# Tuning a nanobody against a DUF1893 protein

The target is a DUF1893 domain-containing protein from a Synergistaceae bacterium: MMVKDELTVPNDVIQRARSIIAAGEAGCILIKDGHITDIEKGRGLSPLMGLYRKKGNKLEGAFVVDKVVGKAAAMLCVCAGAKGVFAELISLPAAEYLKDRRIPRSWAELSVNIKNRQGDGICPMESSVLDEEDPQAGLKKICDTLEKIKKLETIKEL

The starting binder is a 126-residue nanobody: QVQLVESGGGLVQAGDSLRLSCAASGRTSSNYLEGWFRQALGKEREFVAVISSSDGSPYYTDSVKGRFTISRDNAKNTVYLQMNSLKPEDTAVYYCARLDSKSNGGTNLSDFFDYWGQGTQVTVSS

The nanobody sits across a helix carrying the target's L92, P93 and E96, strands carrying R105, W107 and L110, and a loop with V112 and K115. CDR2 covers the helix and the loop, while CDR3 lies along the strands and CDR1 reaches L110.

Every structure and outcome here is a computational prediction, untested by experiment. Numbering runs sequentially along each chain and follows no antibody scheme. Mutations are always in the nanobody, and each mutant is built from the best design so far and compared with it.

## G106D and L109Y

In CDR3, G106 grazes the target's R105, S106 and W107, while L109 rests against its L92, E96 and W107. Under G106D and L109Y, predicted binding is impaired.

The mutant has no reliable placement on the target. Both side chains grow, so crowding is plausible, but either could be responsible.

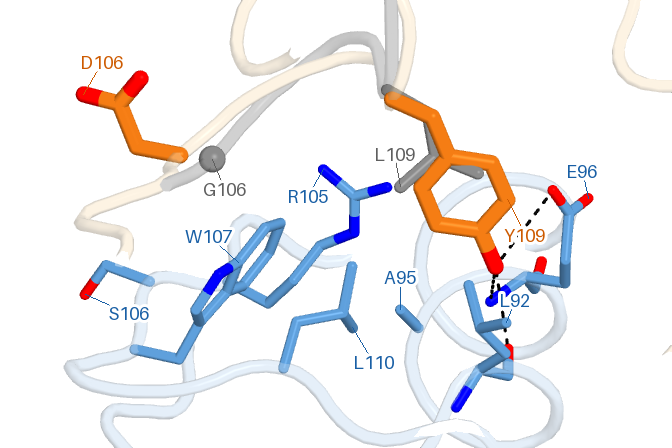
L109Y and G106D near the target's L92, E96, R105 and W107, with old side chains in gray, new ones in orange and target residues in blue. Dashes in these pictures mark polar contacts in a single prediction; the description keeps to bonds found in a majority of the models.

## S57G, Y59D and G105Q

The nanobody's S57 touches the target's V112, Y59 lies across L92, P93 and E96, and G105 makes a backbone hydrogen bond with W107. The S57G, Y59D and G105Q variant is predicted to be far less able to bind.

Its position on the target is uncertain. Y59D is a suspect, since it replaces a broad aromatic ring with a negative charge near the target's acidic E96.

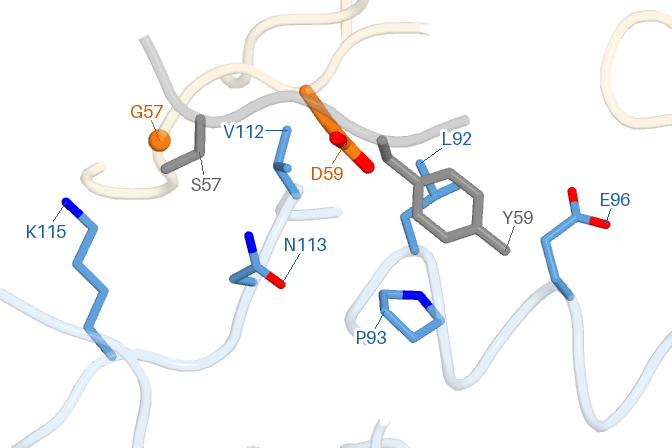
Y59D and S57G with the target's L92, P93, E96 and V112.

## Y59D, G105Y and F112K

Y59 and G105 change again, this time with F112, which leans on the target's W107. Incorporating Y59D, G105Y and F112K is expected to reduce affinity sharply.

No dependable complex emerges. Two aromatic residues become charged at once, which probably suits their largely hydrophobic partners poorly.

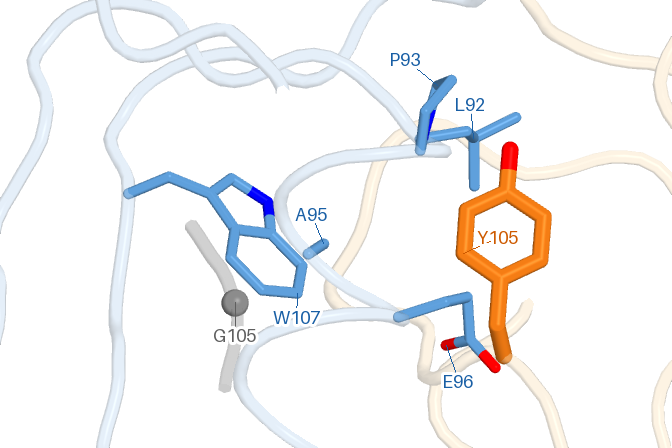
G105Y, laid onto the earlier design's pose, with the target's L92, E96 and W107.

## S57L, P58L and Y59I

In CDR2, S57 contacts the target's V112, P58 brushes it, and Y59 covers the helix. Introducing S57L, P58L and Y59I greatly lowers predicted binding.

The docking is again uncertain. Isoleucine keeps position 59 hydrophobic but may not replace the flat ring, though the neighboring leucines could also be at fault.

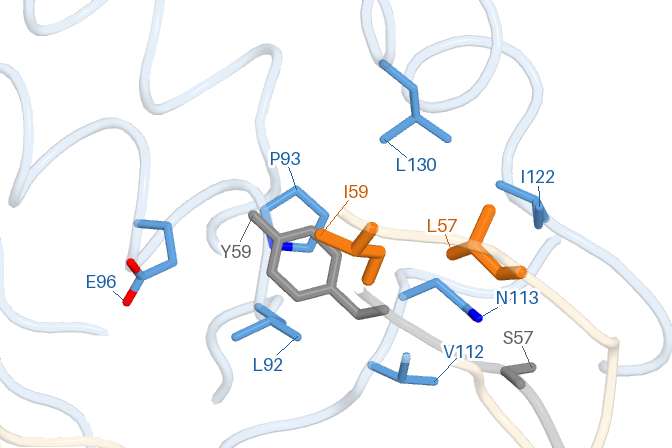
Y59I and S57L near the target's L92, P93, E96 and V112.

## P58T and K102N

P58 only skims the target's V112, and K102 in CDR3 has no steady partner. With P58T and K102N, modelled binding comes out stronger than for the starting design.

T58 remains peripheral, but N102 meets the target's E109 and hydrogen-bonds to the backbone of L110. The nanobody's Y32 bonds to that backbone too, and S57 bonds to the target's K115, while L33 loosens its hold on L110. Asparagine's short amide seems well suited to an exposed backbone, although neither mutation is tried alone. Both are carried forward.

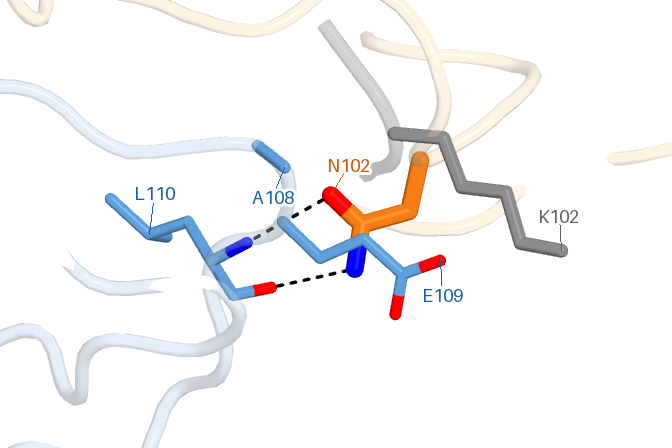
K102N beside the target's A108, E109 and L110.

## L33M and N102T

L33 in CDR1 now lightly touches the target's L110 and V112, and N102 holds its new contacts with E109 and L110. For L33M with N102T, computed affinity worsens.

M33 spreads over the target's L110, S111 and V112, but T102 finds no stable partner and Y32 loses its hydrogen bond. The added packing may not repay the lost polar contacts, so the design stays as it was.

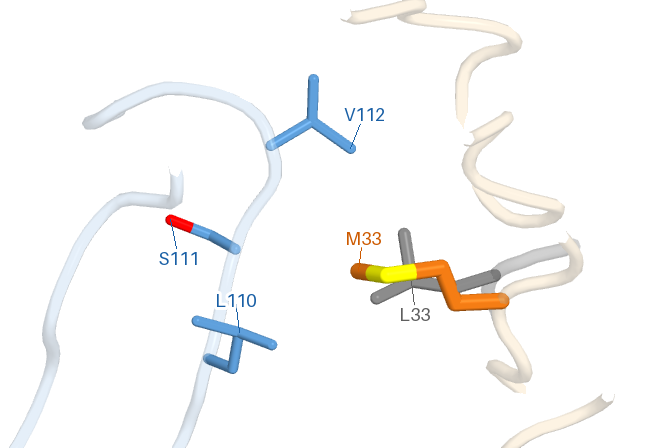
L33M with the target's L110, S111 and V112.

## S52N, D55G and F112S

The nanobody's S52 grazes the target's V112, D55 forms a salt bridge with K115, and F112 sits against W107 and L110. Predicted binding under S52N, D55G and F112S is impaired.

N52 stays marginal, G55 gives up the salt bridge, and S112 swaps aromatic packing for a hydrogen bond to the target's W107. The nanobody's L99 gains contact with the target's L110, but Y32 lets go of it. Losing the charge pair and the ring is the likeliest cost.

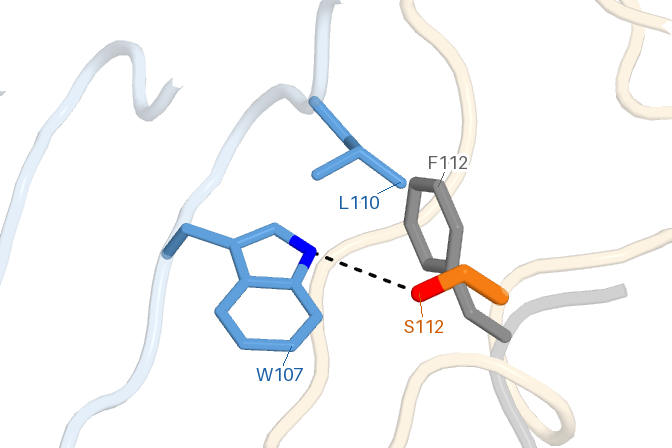
F112S next to the target's W107 and L110.

## S52V, D55E and T107W

S52 and D55 have the same partners as before, and T107 hydrogen-bonds to the backbone of the target's R105 while touching S106. The S52V, D55E and T107W variant is expected to be much less able to bind.

It cannot be placed with confidence. D55E keeps its charge, making T107W the most drastic change, and such a large ring could push CDR3 off the strand.

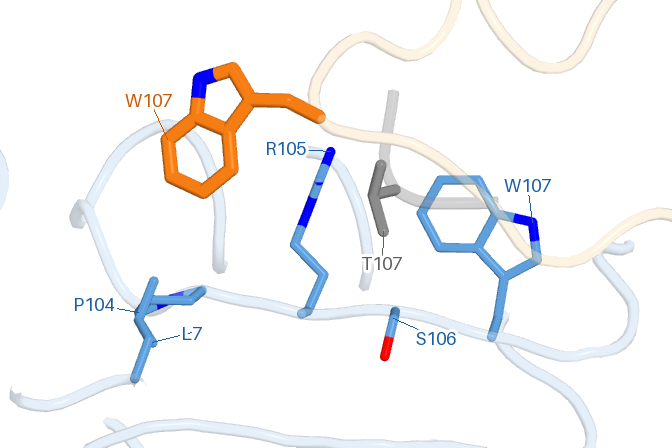
T107W, laid onto the earlier design's pose, near the target's R105, S106 and W107.

## G105L

In the best design so far, G105 makes a backbone hydrogen bond with the target's A108. Incorporating G105L is predicted to boost affinity.

Leucine reaches the target's F86 and A108, and the nanobody's L33 and L109 both gain contact with the target's L110. The hydrogen bonds from Y32 and S57 disappear. This mutation is made alone, so the gain is its own, probably from covering hydrophobic surface that glycine cannot reach. G105L is kept.

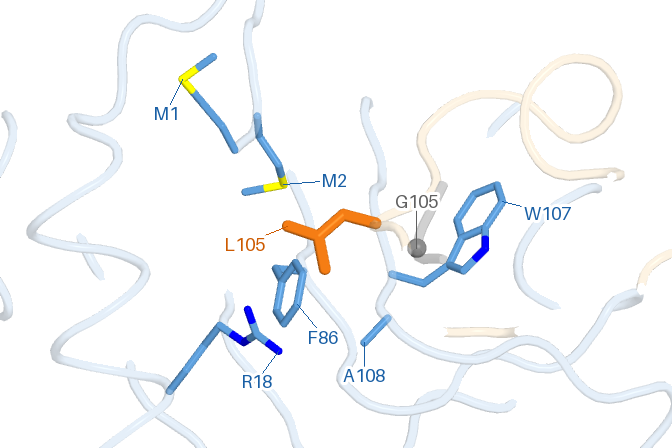
G105L with the target's F86, W107 and A108.

## S110V

The nanobody's S110, in CDR3, has no lasting contact with the target. Introducing S110V raises predicted binding.

Valine has no steady target contact either. Nearby, the nanobody's L99 settles against the target's L110, and L109 leaves E96. Direct contacts do not explain the gain, though a β-branched side chain might steady the loop. S110V is carried forward.

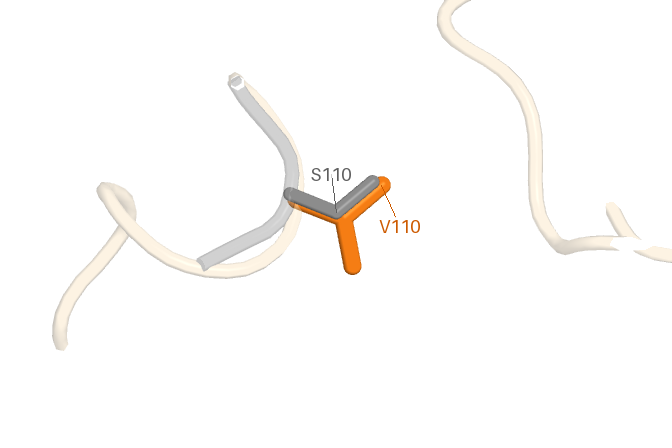
S110V, with no target residue close enough to be drawn.

## V50M, S57M and L109M

V50 touches the target's L92, S57 meets V112, and L109 nestles among L92, W107 and L110. With V50M, S57M and L109M, modelled binding comes out weaker than for the best design so far.

M50 keeps its partner, M57 shifts to the target's N113, G121 and I122, and M109 loses W107. The nanobody's F47 and F113 gain contacts, while Y59 leaves the target's E96 and L99 leaves L110. Long, flexible methionines may rearrange the interface without fitting it better.

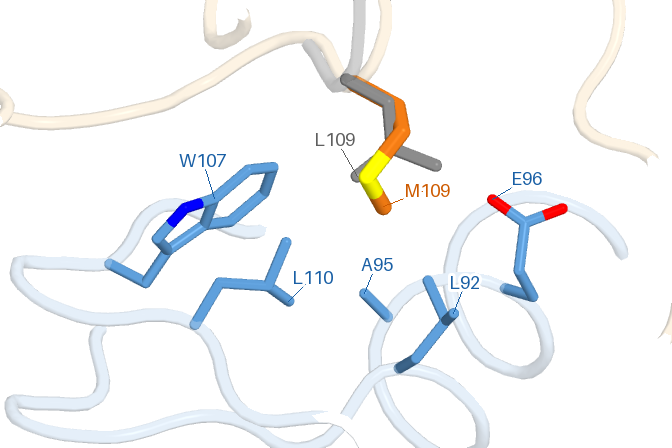
L109M among the target's L92, E96, W107 and L110.

## L33Y and L105M

L33 rests on the target's L110, and L105 on its F86 and A108. For L33Y with L105M, computed affinity falls steeply.

There is no trustworthy complex to inspect. Tyrosine may be too bulky at position 33, or methionine may fit less snugly at 105.

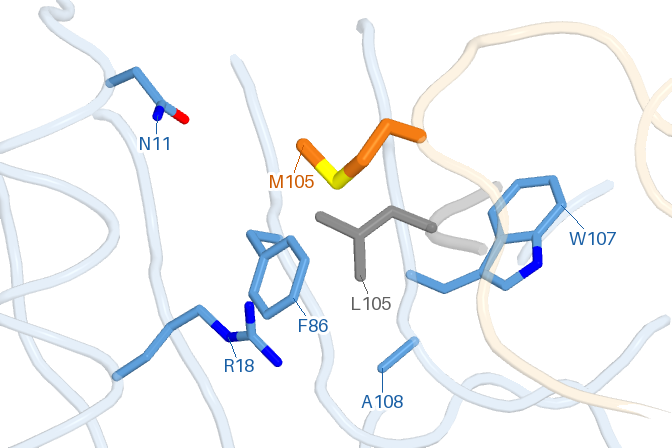
L105M, laid onto the earlier design's pose, near the target's F86, W107 and A108.

## L33Y, L99R and L109F

The nanobody's L33, L99 and L109 all touch the target's L110, with L109 also meeting L92 and W107. Under L33Y, L99R and L109F, predicted binding is severely impaired.

Y33 moves to the target's V112, and R99 has no steady partner. F109 keeps leucine's contacts and extends to A95 and E96. Breaking up the leucine cluster around the target's L110 probably outweighs that extra reach.

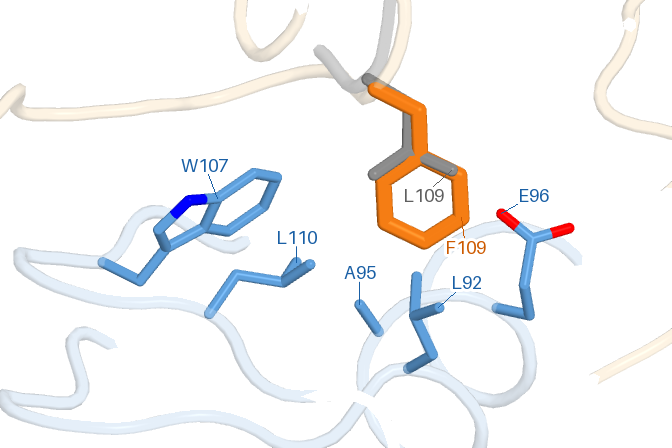
L109F with the target's L92, A95, E96, W107 and L110.

## S52T, S103E and N104K

S52 brushes the target's V112, S103 has no regular partner, and N104 skims A108. The S52T, S103E and N104K variant is predicted to be less able to bind.

T52 sits more firmly on V112, E103 stays unpaired, and K104 only grazes the target's W107 and A108. The nanobody's Y59 loses contact with E96. These small shifts do not clearly explain the decline.

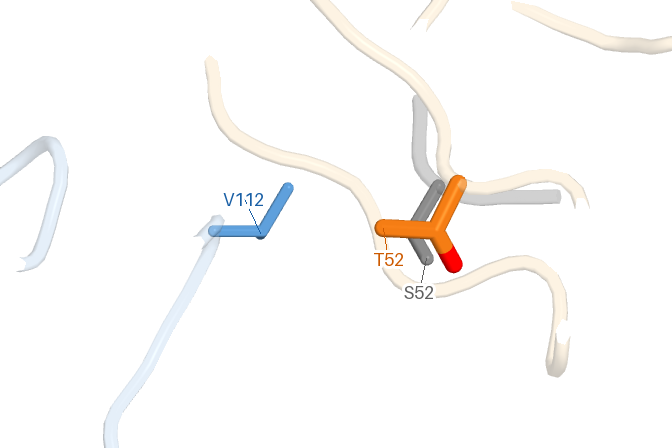
S52T beside the target's V112.

## N104R, N108D and L109V

N104 lightly touches the target's A108, N108 lightly touches W107, and L109 sits among L92, W107 and L110. Incorporating N104R, N108D and L109V is expected to boost affinity.

D108 forms salt bridges with the target's K99 and R105. V109 keeps leucine's partners with a smaller side chain, and R104 stays peripheral. The framework's F47 gains the target's L92 and E96, as Y59 releases E96. Placing an acid beside basic residues is the most apparent benefit, but no mutant isolates it. All three mutations are kept.

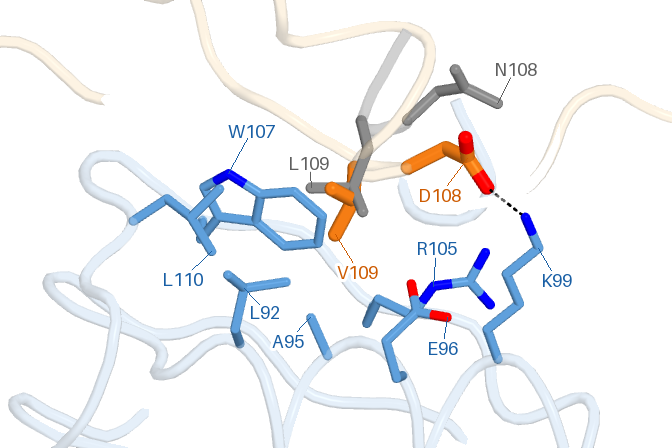
L109V and N108D with the target's L92, K99, R105, W107 and L110.

## T58N

T58 makes only glancing contact with the target's V112. Introducing T58N leaves predicted binding about the same.

Asparagine grazes V112 just as threonine does, suggesting that either small polar residue will serve at this edge. T58 stays.

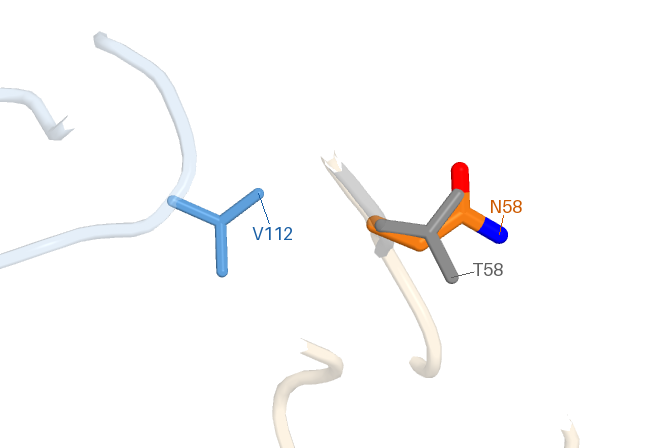
T58N near the target's V112.

## S52P and V109I

S52 skims the target's V112, and V109 fits against L92, W107 and L110. With S52P and V109I, modelled binding comes out far weaker than for the best design so far.

P52 presses on V112, and I109 extends to the target's A95 and E96. The nanobody's N102 regains the target's E109, while L99 loses L110. Proline may distort CDR2, or isoleucine may shift CDR3, but the contacts do not settle which.

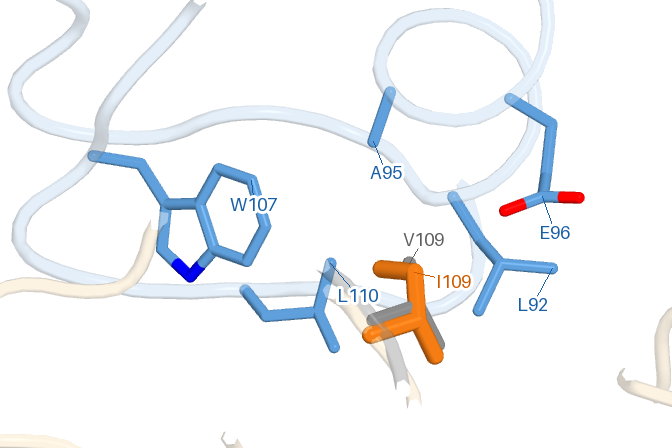
V109I among the target's L92, A95, E96, W107 and L110.

## The resulting design

The best design overall carries P58T, K102N, N104R, G105L, N108D, L109V and S110V. Its interface is confidently modelled, and it is predicted to bind far better than the starting nanobody.

Its sequence is: QVQLVESGGGLVQAGDSLRLSCAASGRTSSNYLEGWFRQALGKEREFVAVISSSDGSTYYTDSVKGRFTISRDNAKNTVYLQMNSLKPEDTAVYYCARLDSNSRLGTDVVDFFDYWGQGTQVTVSS

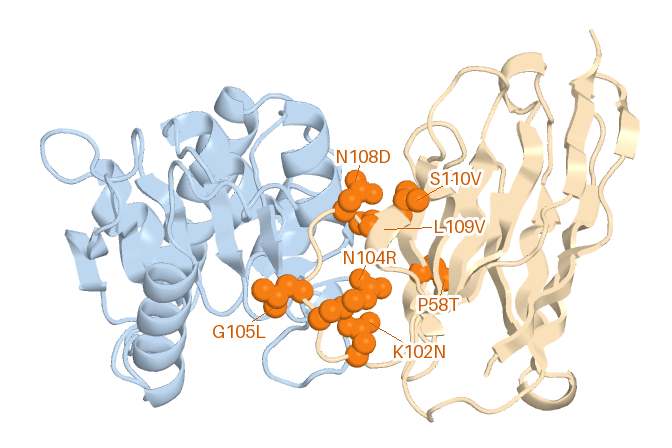
The whole final complex, with the target in pale blue, the nanobody in pale orange and side chains that differ from the start as orange spheres.

## What this target wants from a binder

The predictions favor a hydrophobic center over the target's L92, W107 and L110. The nanobody supplies it through compact aliphatic residues at 33, 50, 99 and 109 and aromatic rings at 47, 59 and 112. Leucine at 105 extends that surface to the target's F86 and helps on its own, as does valine at 110, apparently indirectly.

Around the center, the models favor acids facing the target's basic residues, with the nanobody's D55 at K115 and D108 at K99 and R105. Its G106 and T107 hydrogen-bond to the target's strand and seem best kept small. The framework's D62 remains near the like-charged E133 of the target, and no mutant tests it.

The predictions disfavor mutants that replace Y59, F112 or L33, put a charge in the hydrophobic center, or alter S52. At position 109, valine appears in an improved design, while tyrosine, phenylalanine, methionine and isoleucine appear only in poorer ones. All these warnings come from combined mutations, so they are tendencies rather than firm rules for single residues.